# Substitutions in a nanobody against a DUF4440 protein

The target is a DUF4440 domain-containing protein from Lactobacillales.

Target sequence: MLDVSKESVVRMTDKEIIIQLYRDENIAMVQKNLSRLNEILAPTMKLTHMTGYVQSKLEWIDQIQNEEMQYFASKEDTIKAIQIEGNRASLIGQNQVQARIWGGGTHTWRLQMQMFYEKKNGDWVISAQKASTY

Starting nanobody, numbered sequentially rather than by an antibody scheme: ELQLVESGGGLVQAGGSLTVSCAASGFTDNVLFMHWSRQAPGKERELVATINNDGNTHYADTVKGRFTISRDNAKNTLYLQMNSLKPEDTAMYYCARLIKGGRPRNYWGQGTQVTVSG

Predicted complex (target, then binder):
């Protein structure tokens, strides 16, 4: 009898995917990886900053490119409040983010992100984000 | 013309207190928040404190508990009360306003020097 050992393709769960998207976004912000940001952000994504300013995907990516939004480091503290229901999901992420925003002073923010996701054509993307502090 | 003019800087002994002020004129736009930043020689400008329109404040960890940001809307003036000053607080202190406009933009004053000796 031949023992046929196959490595199964391990698919990530939806929970694992949305966690990875949060982490990939933080990495891409620091690296200025605009291609990865374009892939993981929904076209209609809005980012609500802690100042109350609401920024579109296109504006945010443009401002990262032209360094009006500069991200120097991001250290993850916590991911929590993970919820998945059908094609929608959310989580709360908390990272210490060293940034210089709109030509302001450099600061390390304890940045709490309320993350929203949607699944389109089998793929999860970030659909909205709301920033506060912790 | 938009102007921010800081004043009140000076030489203070360690452990002392100082208040700096920032008078604003010509601003008619939506202000997202007002803030103080500082720049010591050879260092980049760093955020010190912010205050938004709702009166909510935020402080850099290095100054929290020692500094207080406040404003007087009738006088269009922003304040920074600095207590328990340390030599490490020596810097040019700048006030700024983040204005919404077509896209957010900071407008800066010329700065006021704070020097902490001892």
């Amino acid at each position: 009898m031949l023992d046929v050992s196959k490595e199964s393709v391990v698919r990530m769960t939806d929970k694992e995917i949305i966690i990875q998207l949060y982490r990939d976004e933080n990495i891409a912000m620091v690296q200025k990886n605009l291609s990865r940001l374009n892939e993981i952000l929904a076209p209609t994504m809005k980012l609500t900053h802690m100042t109350g300013y609401v920024q579109s995907k296109l504006e945010w990516i443009d401002q990262i490119q032209n360094e009006e939004m500069q991200y120097f480091a991001s250290k993850e503290d916590t991911i929590k409040a993970i919820q998945i229901e059908g094609n929608r999901a959310s989580l709360i992420g908390q990272n210490q983010v060293q940034a210089r925003i709109w030509g302001g002073g450099t600061h390390t923010w304890r940045l709490q992100m309320q993350m929203f996701y949607e699944k389109k054509n089998g793929d999860w993307v970030i659909s909205a984000q709301k920033a506060s502090t912790y | 013309e938009l102007q921010l003019v800081e004043s009140g800087g000076g030489l203070v002994q360690a452990g002392g207190s100082l208040t700096v002020s920032c008078a604003a004129s010509g601003f008619t736009d939506n202000v997202l928040f007002m803030h103080w930043s500082r720049q010591a020689p050879g260092k980049e400008r760093e955020l010190v404190a912010t205050i938004n329109n709702d009166g909510n404040t935020h402080y850099a960890d290095t100054v929290k508990g020692r500094f207080t940001i406040s404003r007087d809307n009738a006088k269009n003036t922003l304040y920074l009360q600095m207590n328990s000053l340390k030599p490490e607080d020596t810097a040019m202190y700048y006030c700024a306003r983040l204005i919404k406009g077509g896209r957010p933009r900071n407008y800066w004053g010329q700065g006021t020097q704070v020097t902490v000796s001892g």

All structures and changes in binding described here are computed predictions, not measurements.

## Trial 1

Q: The binder's N52, in CDR2, has no steady contact with the target. Is N52→L a predicted gain, a loss, or neutral for binding?

A: A large gain, and this variant becomes the current lead. L52 packs against target loop residue M50, a hydrophobic pairing that probably explains the improvement. Elsewhere, binder L32 picks up target T51, while binder H58 loses its hydrogen bond and packing with target H107 and meets T133 instead.

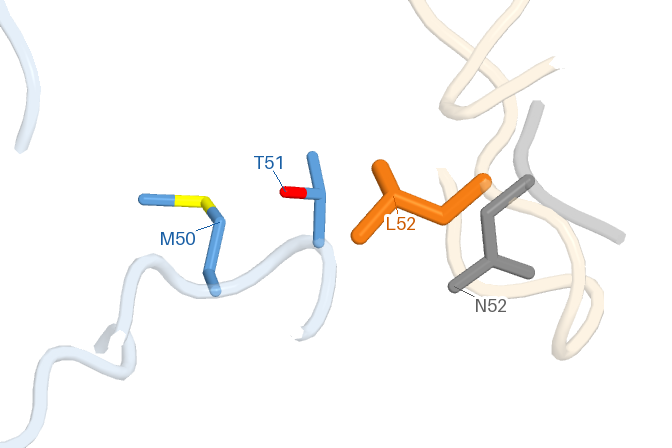
N52→L beside target M50 and T51, with the old side chain gray, the new one orange and target residues blue. Each close-up shows one of several predicted models, with close polar atoms joined by dashes; the discussion ignores those that don't recur across predictions.

## Trial 2

Q: The binder's F33, in CDR1, rests against target loop residue T51. Does F33→A improve predicted binding?

A: Yes, it does, and the current lead now carries N52→L/F33→A. A33 makes no steady target contact, so the contacts do not explain the gain. The bulky ring may have been awkward to accommodate.

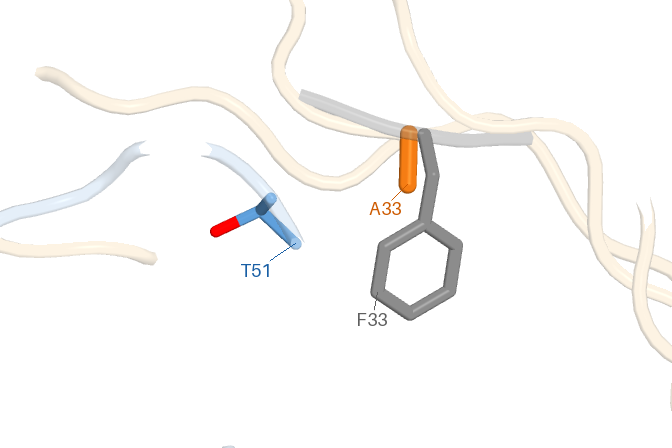
F33→A beside target T51.

## Trial 3

Q: In CDR3, binder P104 lies against target Y53 and W102. Is the P104→Q variant predicted to be better, worse, or tied?

A: Far worse. Glutamine touches both aromatic residues and even adds a hydrogen bond to Y53. That apparently cannot replace proline's compact ring and its restraint on the backbone.

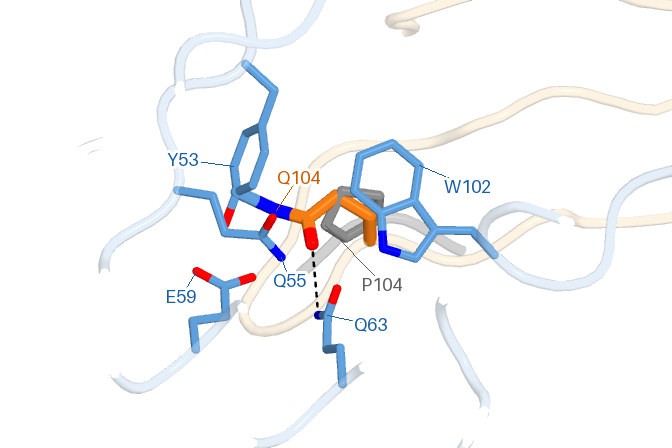
P104→Q with target Y53, W102 and nearby residues.

## Trial 4

Q: Binder L32, in CDR1, contacts target T51 and Y53. How should L32→H be labelled for predicted binding: gain, loss, or neutral?

A: Loss, and a large one. Histidine reaches the same two residues, but its flat, polar ring probably suits this patch less well than leucine's hydrophobic branch.

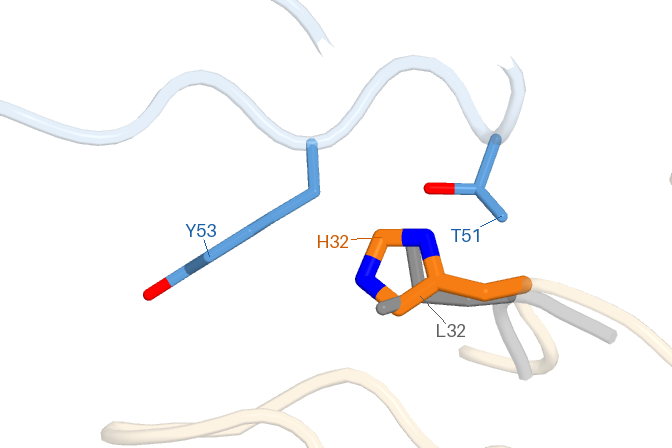
L32→H beside target T51 and Y53.

## Trial 5

Q: P104→A puts a methyl group in place of the binder's proline ring, against target Y53 and W102. Is it expected to make a better binder?

A: No, a worse one. Alanine keeps both contacts, and its backbone hydrogen-bonds to Y53. Binder R103 gains contact with target E59 but loses its salt bridge to E68, and binder L32 leaves target T51. A looser CDR3 may be shifting the fit.

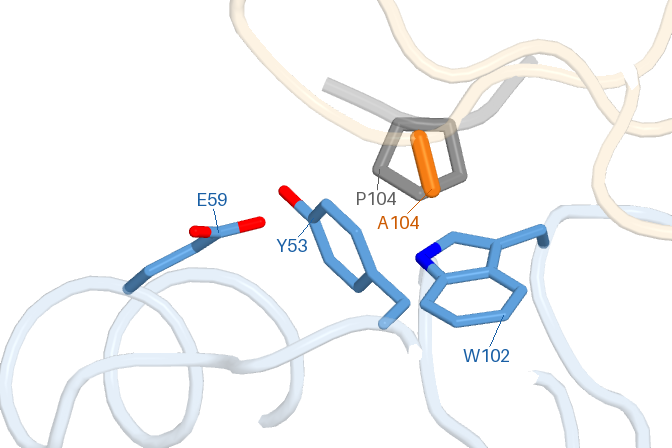
P104→A with target Y53, E59 and W102.

## Trial 6

Q: Binder H58, in CDR2, sits against target strand residues W109 and T133. Which tag fits the prediction for H58→S: better, worse, or tie?

A: Worse, by a wide margin. Serine holds no steady contact with the target and is probably too short to span the gap that the histidine ring fills.

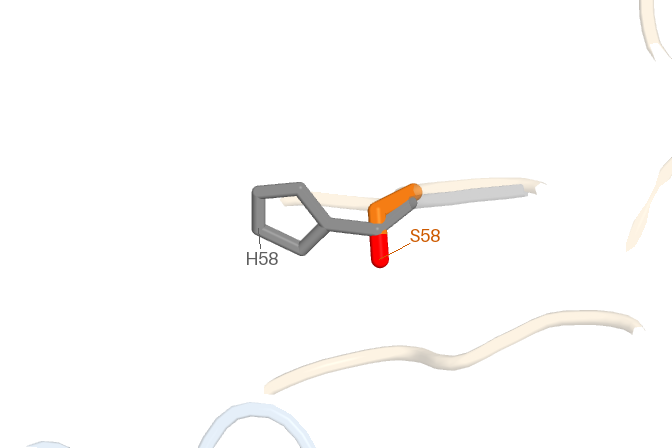
H58→S, with the old binder laid onto the new pose and no target residue close enough to draw.

## Trial 7

Q: In CDR3, binder N106 hydrogen-bonds to the backbone of target W102. Is N106→V a computed gain, a loss, or neutral?

A: A large loss. Valine touches target W102 and G103, but its side chain cannot form hydrogen bonds. It likely leaves a polar backbone group on this target loop without a partner.

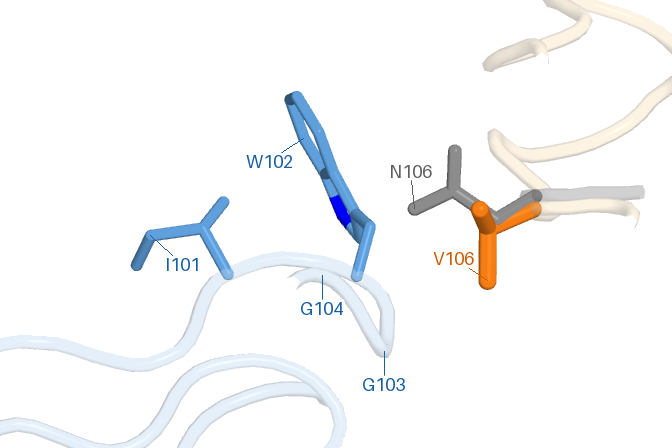
N106→V beside target I101, W102, G103 and G104.

## Trial 8

Q: L32→G removes the binder's CDR1 side chain that meets target T51 and Y53. Does predicted binding improve?

A: No, it is far worse. The variant cannot be placed reliably on the target, so its contacts are unknown. Lost hydrophobic packing and a more flexible loop are both plausible causes.

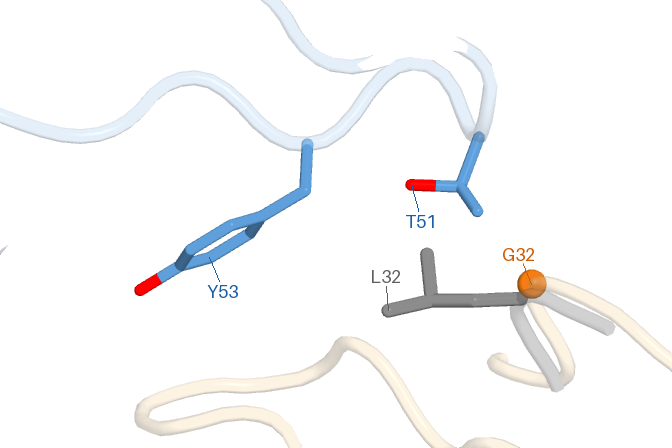
L32→G with target T51 and Y53.

## Trial 9

Q: Binder K100, in CDR3, leans on target strand residue Y53. Is K100→I modelled as better, worse, or a tie?

A: Roughly a tie, so the current lead keeps lysine. Isoleucine also packs against Y53, suggesting that the hydrocarbon part of lysine supplies this contact and its charge matters little.

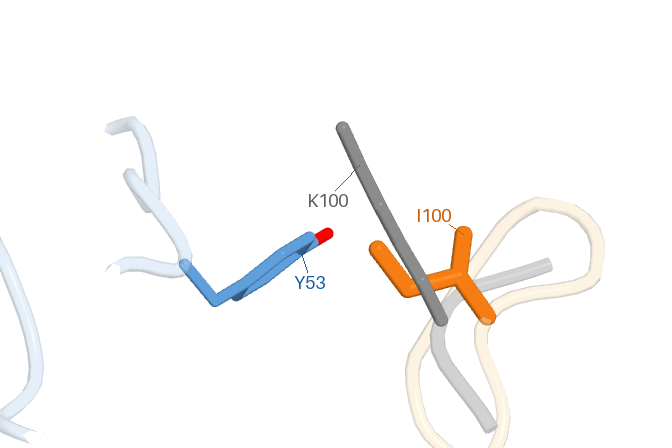
K100→I beside target Y53.

## Trial 10

Q: N106→L replaces the binder's CDR3 amide, which bonds to the backbone of target W102, with a nonpolar group of similar shape. Is the prediction gain, loss, or neutral?

A: Loss. Leucine lies against target W102 and G103 without the hydrogen bond. The penalty is milder than with valine, perhaps because leucine branches at the same point as asparagine.

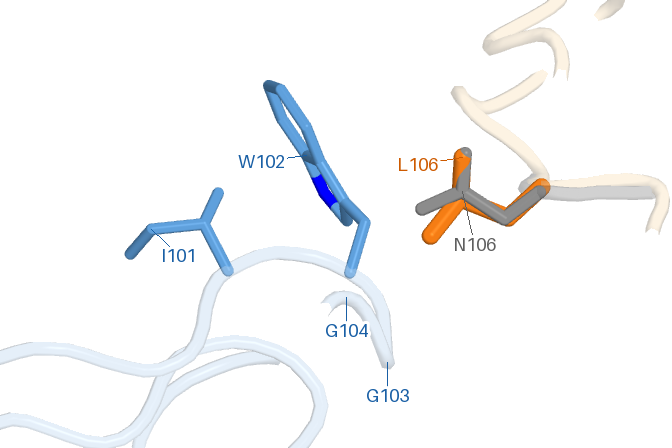
N106→L beside target residues I101 through G104.

## Trial 11

Q: P104→S brings a small polar side chain to the CDR3 position facing target Y53 and W102. Is the result predicted to be a better binder?

A: No, a much worse one. Serine retains both contacts, so the partners alone do not explain the drop. Losing proline's rigidity and nonpolar surface is a likely cause.

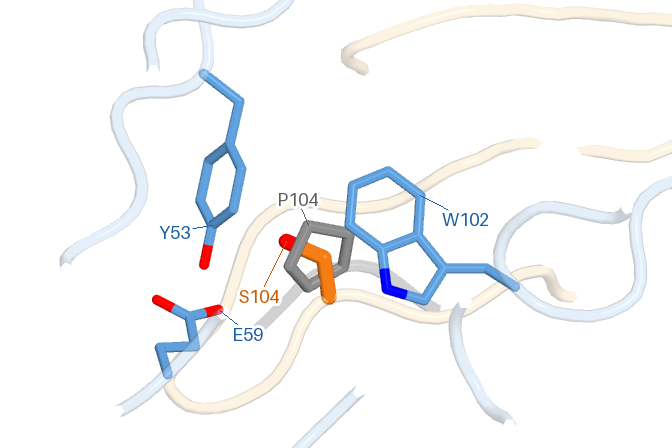
P104→S with target Y53, E59 and W102.

## Trial 12

Q: Binder D29, in CDR1, has no consistent partner on the target. Does D29→E come out better, worse, or tied in the prediction?

A: About tied, and the substitution is not carried forward. Glutamate finds no steady partner either. Lengthening an acidic side chain that does not engage the target presumably changes little.

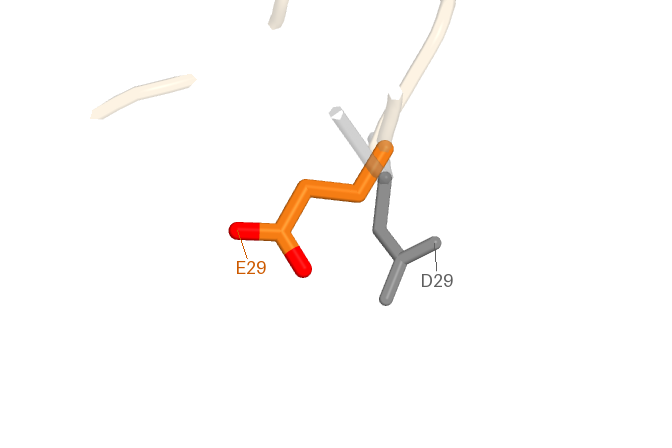
D29→E, with no target residue near enough to be shown.

## Trial 13

Q: In CDR3, binder R103 forms salt bridges with target D62, on a helix, and E68, on a loop. Which label fits R103→W for predicted binding: gain, loss, or neutral?

A: Loss. Tryptophan packs against target E68 and W102, but the salt bridges disappear, as does the contact between binder L32 and target T51. Aromatic bulk seems a poor exchange for positive charge at this acidic patch.

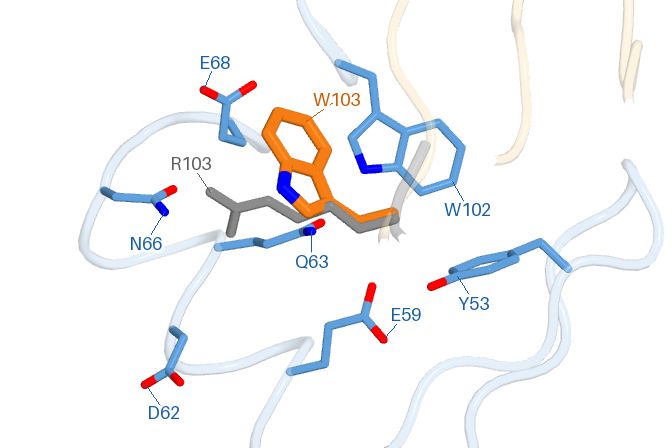
R103→W among target residues including D62, E68 and W102.

## Trial 14

Q: P104→L offers target Y53 and W102 a larger hydrophobic neighbour than the CDR3 proline they touch. Does it strengthen modelled binding?

A: No, it weakens it greatly. Leucine still meets both residues, so hydrophobic contact appears insufficient. With glutamine, alanine and serine also falling short, proline's particular shape and backbone constraint probably matter most.

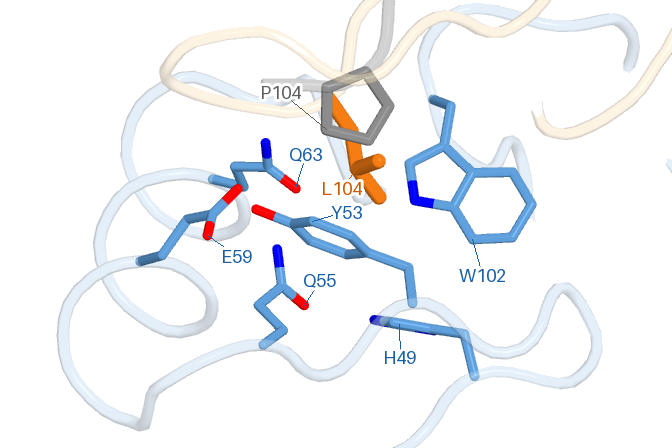
P104→L among target residues including H49, Y53 and W102.

## Trial 15

Q: H58→T swaps the binder's CDR2 ring, which touches target W109 and T133, for a short, branched side chain. Is predicted binding better, worse, or tied?

A: Far worse. The modelled placement is too uncertain to assign contacts. Taken with the serine variant, the result suggests that a small hydroxyl-bearing residue cannot stand in for histidine.

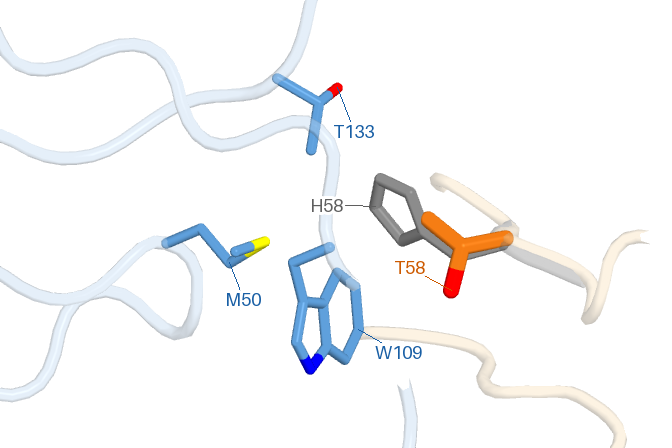
H58→T, with the variant laid onto the earlier design's pose beside target M50, W109 and T133.

## Trial 16

Q: N106→E puts an acid where the binder's CDR3 asparagine hydrogen-bonds to the backbone of target W102. Is the expected effect on binding a gain, a loss, or neutral?

A: A large loss. Glutamate touches only target G103, and the hydrogen bond is gone. Like valine and leucine, it normally has no side-chain hydrogen-bond donor, which may be what this site requires.

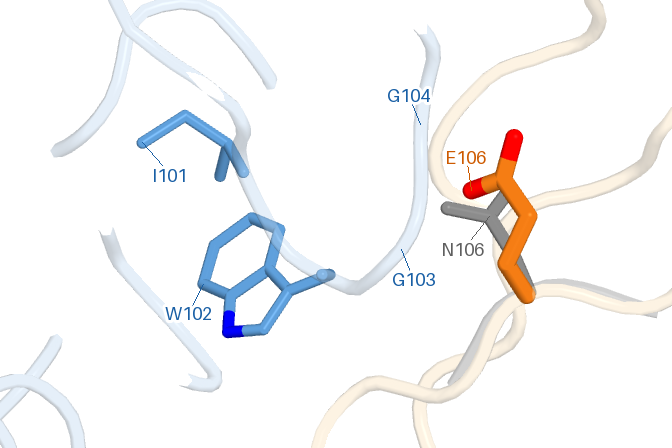
N106→E beside target I101, W102, G103 and G104.

## What the target wants from a binder

The best design overall is N52→L/F33→A, predicted with a confident interface to bind far better than the start.

Final sequence: ELQLVESGGGLVQAGGSLTVSCAASGFTDNVLAMHWSRQAPGKERELVATILNDGNTHYADTVKGRFTISRDNAKNTLYLQMNSLKPEDTAMYYCARLIKGGRPRNYWGQGTQVTVSG

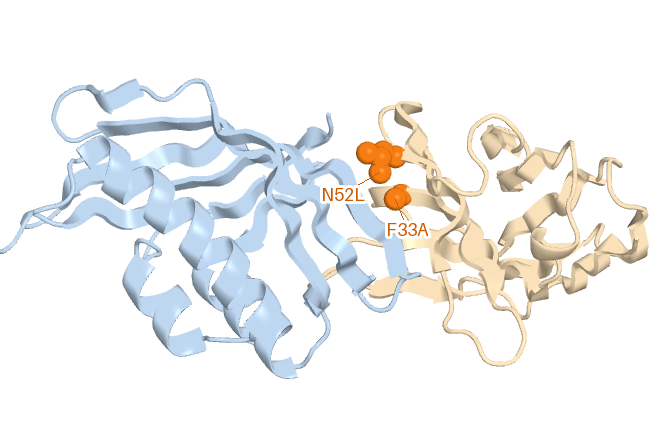
The final complex, with the target pale blue, the binder pale orange and the side chains that differ from the start as orange spheres.

The predictions favor hydrophobic packing around target M50, T51 and Y53, supplied by leucines at binder positions 52 and 32, with alanine preferred to phenylalanine at 33. They also favor the ring of binder H58 against target W109 and T133.

In CDR3, they favor proline at 104 against target Y53 and W102, asparagine at 106 to bond with the W102 backbone, and a positive arginine at 103 facing target D62 and E68. Binder position 100 accepts lysine or isoleucine, and position 29 in CDR1 accepts either acid.

Other modelled contacts are untested by substitution. Binder L98 meets target W102, and binder W108 meets target G104. Framework residues E44, R45 and L47 hydrogen-bond to target T106, the last two backbone to backbone, and L47 also rests against target G105, H107 and W109.

On the binder, the predictions argue against histidine or glycine at 32, short polar residues at 58, tryptophan at 103, replacing proline at 104, and trading the hydrogen bond at 106 for packing.